Antibody variants against a MarR family regulator

The target is a DNA-binding transcriptional regulator of the MarR family from Cytophagales, possibly just one domain of it.

Target sequence: MNALDKQLIETEHVKTGNWVKLISILKHQFNEWATAALAKEGFDDFKMVYMPVLMNISPEGSNNTELASHARVTKQAMSKVAQELQKLGYIKAKADPRDKRSTTITLTDRGKRLVIKVRLSICSLTEEYRGMFKAADFDKATEILKKIIEYNDQELLHRK

Starting antibody Fv: VH: EVQLLESGGGLVQPGGSLRLSCAASGFTFSKYFMAWVRQAPGKGLEWVSLLTANGRNSYYADSVKGRFTISRDNSKNTLFLQMNRLRVEDTAVYFCVRVERYQGLAMDLWGRGTLVTVSS VL: DIQMTQSPSTLSASVGDRVTMTCRASQTVYAKLAWYQQKPGKAPKLLIYQILFLQSGIPSRFSGSGSGTEFTLTISSLQPDDVATYYCQQARLRSTFGLGTKVEIK

Here is the predicted structure of the unmutated complex.
């Protein structure tokens, strides 16, 4: 048994309470749940990679640069996802009359139905968890997650 | 074919006990929440109890709490309702229902019901 | 528990009429609002879930709307097959049904 084998054994205690693993598992479980819920509504062609873009479109429309920022995706990823969403009939893209290099992105009726389904389903799922676990404990956990996100955003800004 | 079949209803005296069963077929029973809903003759629908897919969390209407116990056997695709200390006001048709989490806990599949009559 | 108040208790209309019935919750139901149709001697059938989504196999003349504590079931053109009692439900873990709206043809 070499020195790396010994260190591998000695560091196994890090697995206990590993928040990165817990968050990854919850993300996968939510993605599986959301995929199934959307499929029941005829949204079988929707991929979870589209979700951040679609859910951040303003009711009056969003320009492509703002949408990429709000969805926390690169401009290249934004362009690819927008093309796919338009092909699938979830969005419309129009050139901005004042700047032909800018596009305004709006939801179609199909896109609106998907966004509404997702929002109502998240609301329903959240209430389900609050009913199964103590509501105050669930709300405190939510608050802590938000605080961790805020802290990490501040750290990224200071490093960049 | 997807269906729910209730059994175990009948005539019982006040204070008696009765056990309802519901056989599920045509779907993956262990993935669904299940419930009992009852309807007294000529009356509306009344929710009785809900049980989670794994059977670990149960919920009861105040009118039956402490007297009724909901349970399931996922290996036999069967839902149960143990009814103790029955009262005349428990007289109803009892429906087994499937509860769909992806539809906001809507009851998307109903059995035909089984009649429970509590009278002296 | 959440009280669900349906109105009217009985509704009489002609074939082809637009029919509207309402359901009021005593508090917010978090989009867990469903509508059921029940014909005499039969089990209820799910029509609408999550306020506005139509269950598979239900005719498109049925629609749901509402928000907060006020909800509406609409039949755009009443058919003879729609004679039934209609129930709203708040579908939280501790569920509650309304008393029903009986729909009749004149």
């Amino acid at each position: 048994m070499n020195a790396l084998d010994k260190q591998l054994i000695e560091t196994e205690h890090v697995k206990t309470g590993n928040w990165v693993k817990l968050i990854s598992i919850l993300k996968h479980q939510f993605n599986e749940w959301a995929t199934a819920a959307l499929a029941k509504e005829g949204f079988d062609d929707f991929k979870m990679v589209y979700m951040p873009v679609l859910m951040n479109i303003s009711p009056e429309g969003s320009n492509n640069t703002e949408l990429a920022s709000h969805a926390r995706v690169t401009k290249q990823a934004m362009s690819k996802v927008a093309q796919e969403l338009q092909k699938l009939g979830y969005i419309k893209a129009k050139a901005d009359p004042r700047d032909k290099r800018s596009t305004t992105i709006t939801l179609t009726d199909r896109g609106k139905r998907l966004v509404i389904k997702v929002r109502l389903s998240i609301c329903s799922l959240t209430e389900e968890y609050r009913g199964m676990f103590k509501a105050a404990d669930f709300d405190k956990a939510t608050e802590i997650l938000k605080k961790i996100i805020e802290y990490n955003d501040q750290e990224l800004l200071h490093r960049k | 074919e997807v269906q729910l079949l209730e059994s175990g209803g009948g005539l019982v005296q006040p204070g008696g006990s009765l056990r309802l069963s519901c056989a599920a077929s045509g779907f993956t029973f262990s993935k669904y929440f299940m419930a009992w809903v009852r309807q007294a003759p000529g009356k509306g629908l009344e929710w009785v109890s809900l049980l989670t897919a794994n059977g670990r969390n149960s919920y009861y209407a105040d009118s039956v709490k402490g007297r009724f116990t909901i349970s399931r056997d996922n290996s036999k695709n069967t839902l149960f309702l143990q009814m103790n200390r029955l009262r005349v006001e428990d007289t109803a048709v009892y429906f087994c229902v499937r509860v769909e989490r992806y539809q906001g806990l809507a009851m998307d599949l109903w059995g035909r019901g089984t009649l429970v009559t509590v009278s002296s | 528990d959440i009280q669900m108040t349906q109105s009217p208790s009985t509704l009489s209309a002609s074939v082809g009429d637009r029919v509207t019935m309402t359901c009021r919750a005593s508090q917010t139901v978090y989009a867990k609002l469903a509508w059921y149709q029940q014909k005499p001697g039969k089990a209820p059938k799910l029509l609408i879930y999550q306020i506005l989504f139509l269950q598979s196999g239900i005719p498109s003349r049925f629609s749901g709307s509402g928000s907060g504590t006020e909800f509406t079931l609409t039949i755009s053109s009443l058919q003879p097959d729609d004679v039934a009692t209609y129930y709203c439900q708040q579908a939280r873990l501790r569920s509650t049904f309304g008393l029903g709206t009986k729909v009749e043809i004149k």

The site is helical, running from Trp33 to Glu41 and from about Ile116 to Met132. Antibody residues are marked HC (heavy chain) or LC (light chain), numbered sequentially along each chain; unmarked residues are the target's. All structures and binding effects here come from computation, not experiment. Each variant is compared with the template, the best design so far.

Variant 1. What comes of changing HC tyrosine 102 to valine and LC tyrosine 30 to histidine, where the first lies against Trp33, Ala36, Ala37 and Lys40 and the second against Cys123 and Glu127? Prediction: The variant comes out ahead and becomes the template. HC Val102 loses Trp33 but keeps the backbone hydrogen bond to Lys117, and LC His30 retains Glu127. The alanine-rich patch apparently needs no aromatic ring.

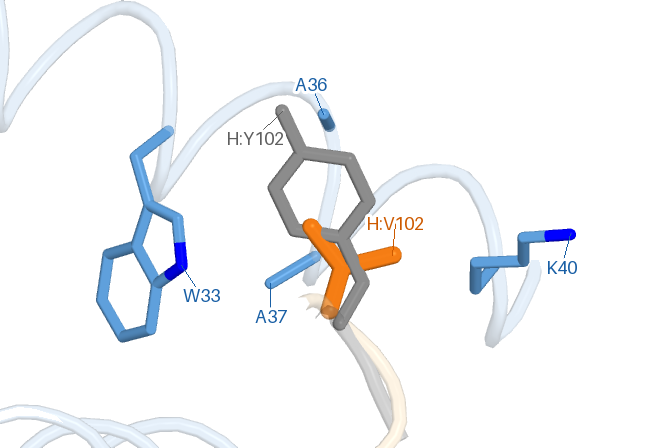
HC tyrosine 102 to valine beside Trp33, Ala36, Ala37 and Lys40, with the old side chain gray, the new orange and the target's residues blue. Only one of the repeated predictions is pictured each time, with dashes for its possible hydrogen bonds; the text follows the consensus of the predictions, so the two can differ.

Variant 2. HC Gln103 grazes Lys40, and LC Gln50 hydrogen-bonds to Lys117 and Ser121. How do HC glutamine 103 to glutamate and LC glutamine 50 to tyrosine fare? Prediction: This is a poorer predicted binder. HC Glu103 forms a salt bridge with Lys40, but LC Tyr50 trades its hydrogen bonds for packing on Lys117, Leu120 and Ser124, possibly the greater cost.

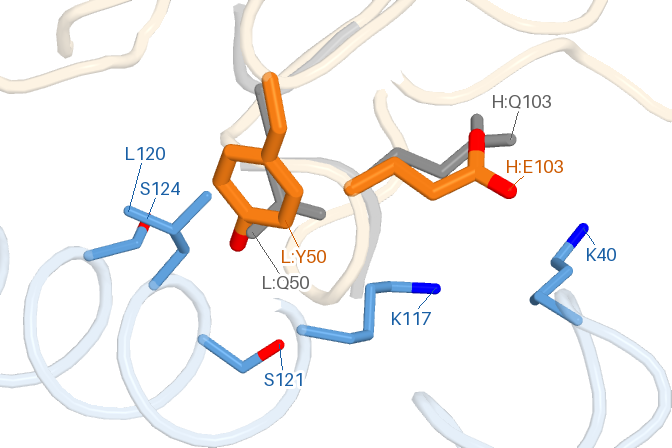
LC glutamine 50 to tyrosine and HC glutamine 103 to glutamate, with Lys40, Lys117, Leu120, Ser121 and Ser124.

Variant 3. What about HC valine 102 to isoleucine, on the alanine patch, with HC leucine 105 to isoleucine, at the fringe of Glu128? Prediction: The pair is strongly deleterious, leaving no reliable docking. The contacts do not explain why such conservative substitutions cost so much.

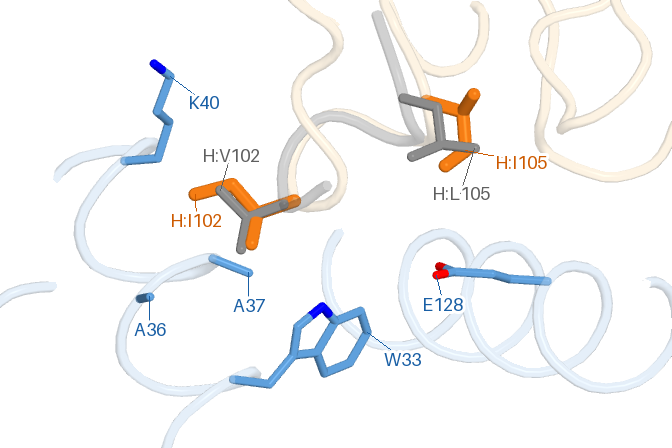
HC valine 102 and leucine 105, each to isoleucine, near Trp33, Ala36, Ala37, Lys40 and Glu128.

Variant 4. How does HC valine 102 to leucine, on that same patch, combine with LC arginine 92 to asparagine, where the arginine forms a salt bridge with Glu127? Prediction: The combination is beneficial and is carried forward. HC Leu102 reaches Trp33, probably filling the patch more fully. LC Asn92 makes no lasting contact, but LC Lys32 takes over the salt bridge.

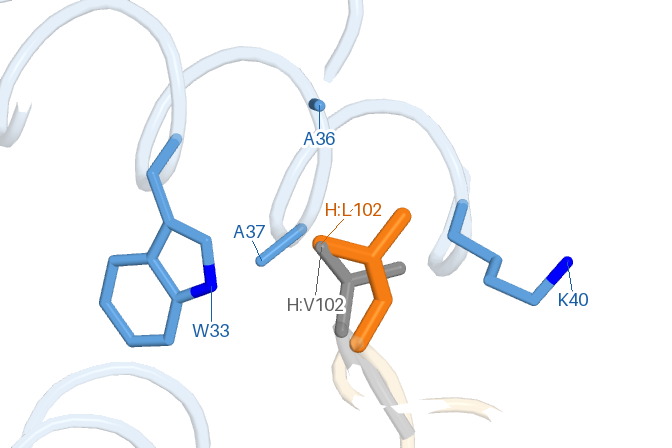
HC valine 102 to leucine, with Trp33, Ala36, Ala37 and Lys40.

Variant 5. HC Tyr59 skims Gly131 and Met132, HC Leu102 covers the Trp33 patch, and LC Phe53 rests on Glu41, Arg113, Ile116 and Lys117. What follows from HC tyrosine 59 to phenylalanine, HC leucine 102 to arginine and LC phenylalanine 53 to lysine? Prediction: The variant falls far behind, with no dependable placement. New positive charges near Lys40, Arg113 and Lys117 may be repelled.

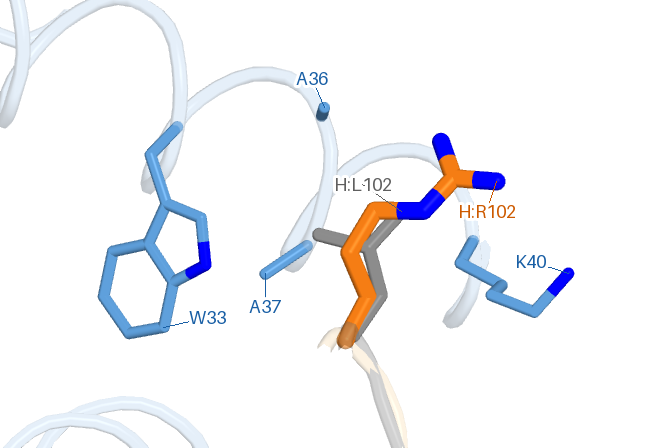
HC leucine 102 to arginine, laid onto the template's pose beside Trp33, Ala36, Ala37 and Lys40.

Variant 6. HC Phe33 contacts Glu128 and Met132, HC Leu102 the Trp33 patch, and LC Leu52 Ile116. What is the effect of HC phenylalanine 33 to leucine, HC leucine 102 to serine and LC leucine 52 to glutamine? Prediction: Together they are deleterious. HC Leu33 disengages, HC Ser102 keeps only Ala37 and Lys40, and LC Gln52 shifts to Leu120. Reduced nonpolar coverage is a plausible cause.

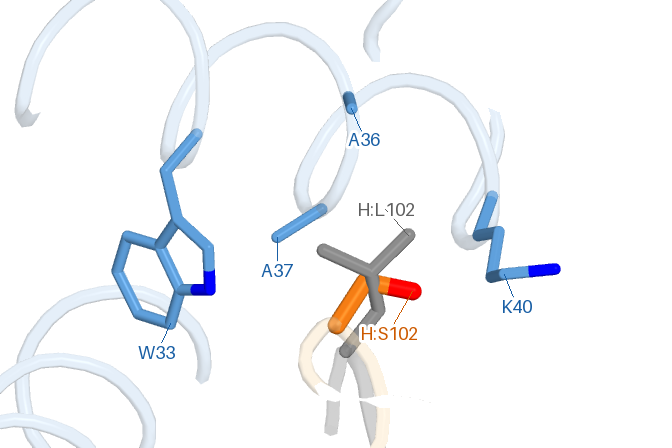
HC leucine 102 to serine, with Trp33, Ala36, Ala37 and Lys40.

Variant 7. How does the design respond to HC tyrosine 59 to histidine, at the edge of Gly131 and Met132, plus LC leucine 52 to tryptophan, against Ile116? Prediction: It comes out behind. HC His59 has no stable contact, while LC Trp52 spans Ile116 and Leu120. Its bulk may displace neighbors, since LC Gln50 loses its hydrogen bond to Ser121.

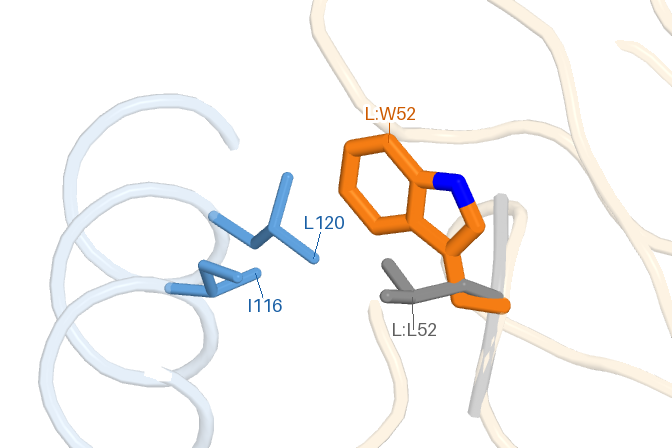
LC leucine 52 to tryptophan beside Ile116 and Leu120.

Variant 8. HC Arg101 forms a salt bridge with Glu128, LC Tyr49 hydrogen-bonds to Glu41, and LC Leu52 touches Ile116. What happens with HC arginine 101 to glutamine, LC tyrosine 49 to leucine and LC leucine 52 to arginine? Prediction: The result is a much poorer predicted binder, without a trustworthy pose. Removing the partners of both glutamates could account for it, as could putting charge beside Ile116.

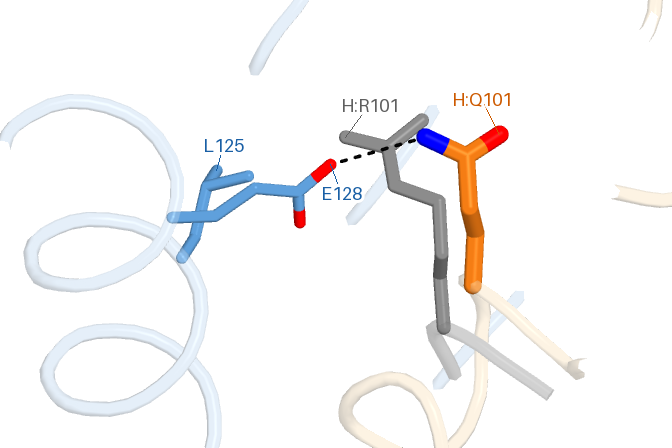
HC arginine 101 to glutamine, with Leu125 and Glu128.

Variant 9. What of LC isoleucine 51 to proline, just brushing Leu120, with LC phenylalanine 53 to lysine, against Glu41, Arg113, Ile116 and Lys117? Prediction: These are highly deleterious, and the docking is uncertain. Proline may distort the loop, and lysine again faces basic neighbors.

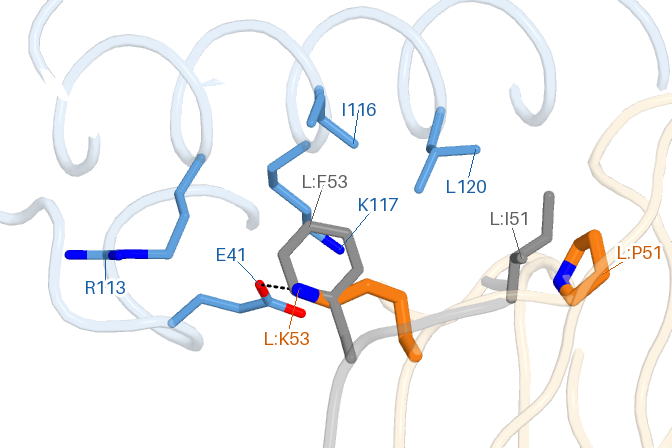
LC phenylalanine 53 to lysine and isoleucine 51 to proline, with Glu41, Arg113, Ile116, Lys117 and Leu120.

Variant 10. HC Met107 has no regular target contact, LC Lys32 touches Ser124 and pairs with Glu127, and LC Phe53 lies over Ile116 and its charged neighbors. Where do HC methionine 107 to serine, LC lysine 32 to valine and LC phenylalanine 53 to leucine lead? Prediction: They give a better predicted binder, the new template. HC Ser107 stays off the target, LC Val32 keeps Ser124, and LC Leu53 moves onto Leu120. Nonpolar packing along this helix may offset the lost salt bridge.

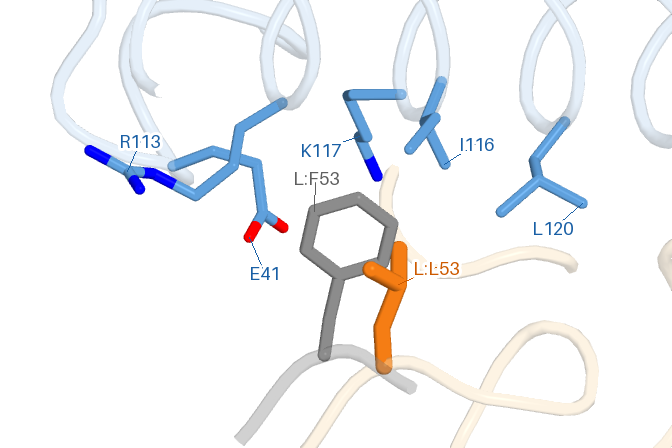
LC phenylalanine 53 to leucine, with Glu41, Arg113, Ile116, Lys117 and Leu120.

Variant 11. How do HC arginine 101 to glycine and LC leucine 93 to alanine do, given that the arginine pairs with Glu128 and the leucine covers Glu128, Gly131 and Met132? Prediction: The variant comes out behind. HC Gly101 loses touch with the target and LC Ala93 reaches only Gly131, so the missing salt bridge and packing probably both matter.

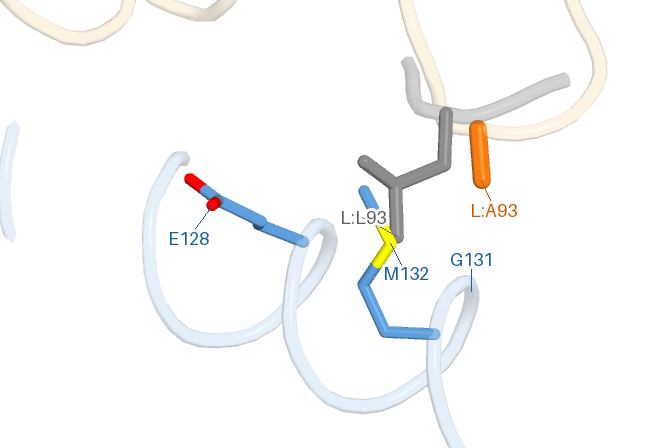
LC leucine 93 to alanine beside Glu128, Gly131 and Met132.

Variant 12. HC Tyr59 lightly touches Gly131 and Met132, and LC Ala91 makes no consistent contact. What results from HC tyrosine 59 to isoleucine and LC alanine 91 to serine? Prediction: The pair is beneficial, and both enter the template. Neither new residue holds onto the target, but HC Asn57 now meets Met132 and LC Asn92 packs against Glu127, suggesting an indirect effect.

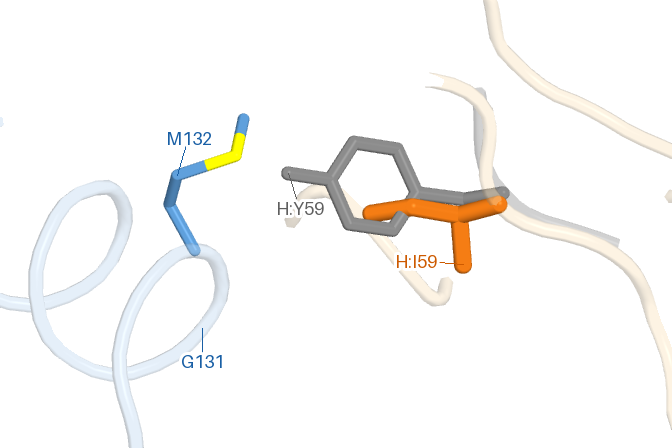
HC tyrosine 59 to isoleucine near Gly131 and Met132.

Variant 13. What if HC arginine 101 to methionine, HC leucine 102 to isoleucine and HC glycine 104 to leucine replace residues that respectively pair with Glu128, cover the Trp33 patch and graze Ser124? Prediction: The variant drops far behind, with no credible binding mode. Methionine cannot form the salt bridge, and leucine may crowd the glycine's place, though the causes cannot be separated.

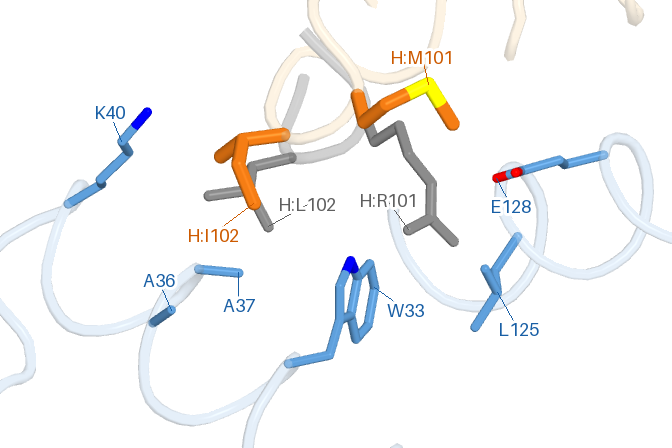
HC leucine 102 to isoleucine and arginine 101 to methionine, with Trp33, Ala36, Ala37, Lys40, Leu125 and Glu128.

Variant 14. HC Gly104 skims Ser124, while LC Gln50 hydrogen-bonds to Lys117, Ser124 and the Leu120 backbone. How do HC glycine 104 to alanine and LC glutamine 50 to arginine compare? Prediction: They make a far poorer predicted binder. HC Ala104 still only skims Ser124. LC Arg50 bonds to Ser121 and Ser124, but it and the HC Leu102 backbone lose Lys117, which the added charge may push away.

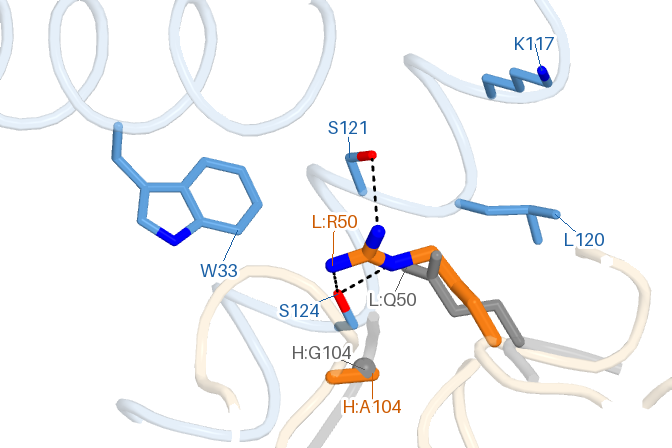
LC glutamine 50 to arginine and HC glycine 104 to alanine, with Trp33, Lys117, Leu120, Ser121 and Ser124.

Variant 15. What do HC phenylalanine 33 to tryptophan, now only brushing Glu128, and LC leucine 53 to asparagine, resting on Leu120, bring? Prediction: The change is deleterious. HC Trp33 packs against the target's Glu128 and Met132. LC Asn53 leaves Leu120 to bond with Lys117, while LC Gln50 and HC Leu102 lose their bonds to that lysine, probably a poor exchange.

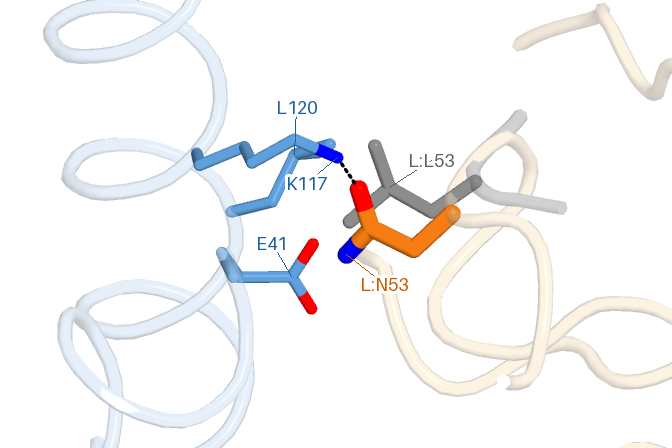
LC leucine 53 to asparagine, with Glu41, Lys117 and Leu120.

Variant 16. HC Leu102 covers the Trp33 patch, LC Asn92 bonds to the Glu127 backbone, and LC Leu93 lies on Glu128, Gly131 and Met132. What comes of HC leucine 102 to aspartate, LC asparagine 92 to glutamine and LC leucine 93 to tyrosine? Prediction: This variant comes out far behind. HC Asp102 hydrogen-bonds to Trp33 but gives up Ala36 and Lys40, LC Gln92 loses the backbone bond, and LC Tyr93 merely grazes Arg130 and Ala135. Both leucines' packing is likely missed.

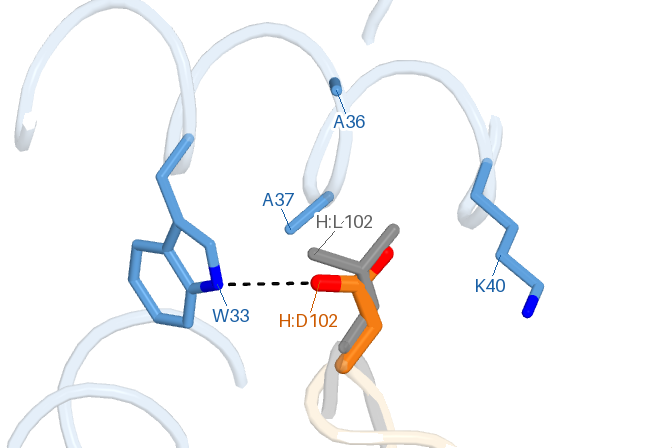
HC leucine 102 to aspartate, with Trp33, Ala36, Ala37 and Lys40.

The best design is variant 12, which accumulates the substitutions of variants 1, 4, 10 and 12. It is a far better predicted binder than the start, with a confidently modelled interface.

Final sequence: VH: EVQLLESGGGLVQPGGSLRLSCAASGFTFSKYFMAWVRQAPGKGLEWVSLLTANGRNSIYADSVKGRFTISRDNSKNTLFLQMNRLRVEDTAVYFCVRVERLQGLASDLWGRGTLVTVSS VL: DIQMTQSPSTLSASVGDRVTMTCRASQTVHAVLAWYQQKPGKAPKLLIYQILLLQSGIPSRFSGSGSGTEFTLTISSLQPDDVATYYCQQSNLRSTFGLGTKVEIK

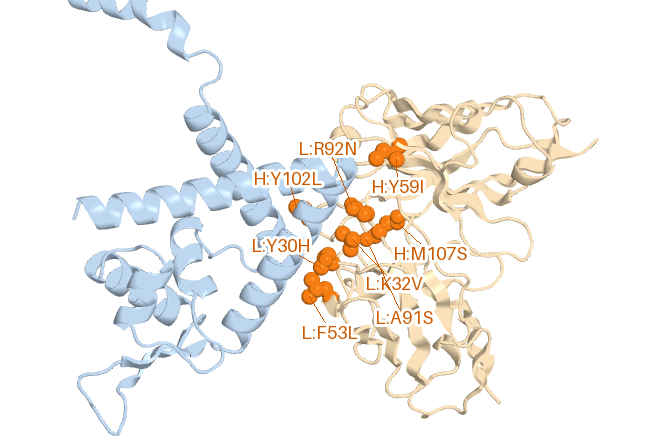
The whole final complex, with the target pale blue, the antibody pale orange and side chains that differ from the start as orange spheres.

What does this target want? Substitutions were always tested together, so individual preferences are inferences. The predictions favor leucine at HC 102 on Trp33, Ala36, Ala37 and Lys40, at LC 52 and 53 on Leu120, and at LC 93 on Gly131 and Met132. They also favor precise polar partners: HC Arg101 for Glu128, LC Tyr49 for Glu41, LC Gln50 for Lys117 and Ser124, and LC Asn92 for the Glu127 backbone. A salt bridge to Glu127 appears dispensable.

The predictions argue against positive charge near Lys117, polar or charged residues at HC 102 and LC 53, bulkier replacements for LC Gln50, and any side chain at HC Gly104. Even isoleucine at HC 102 appears only in much poorer predicted binders, so shape may matter as well as hydrophobicity.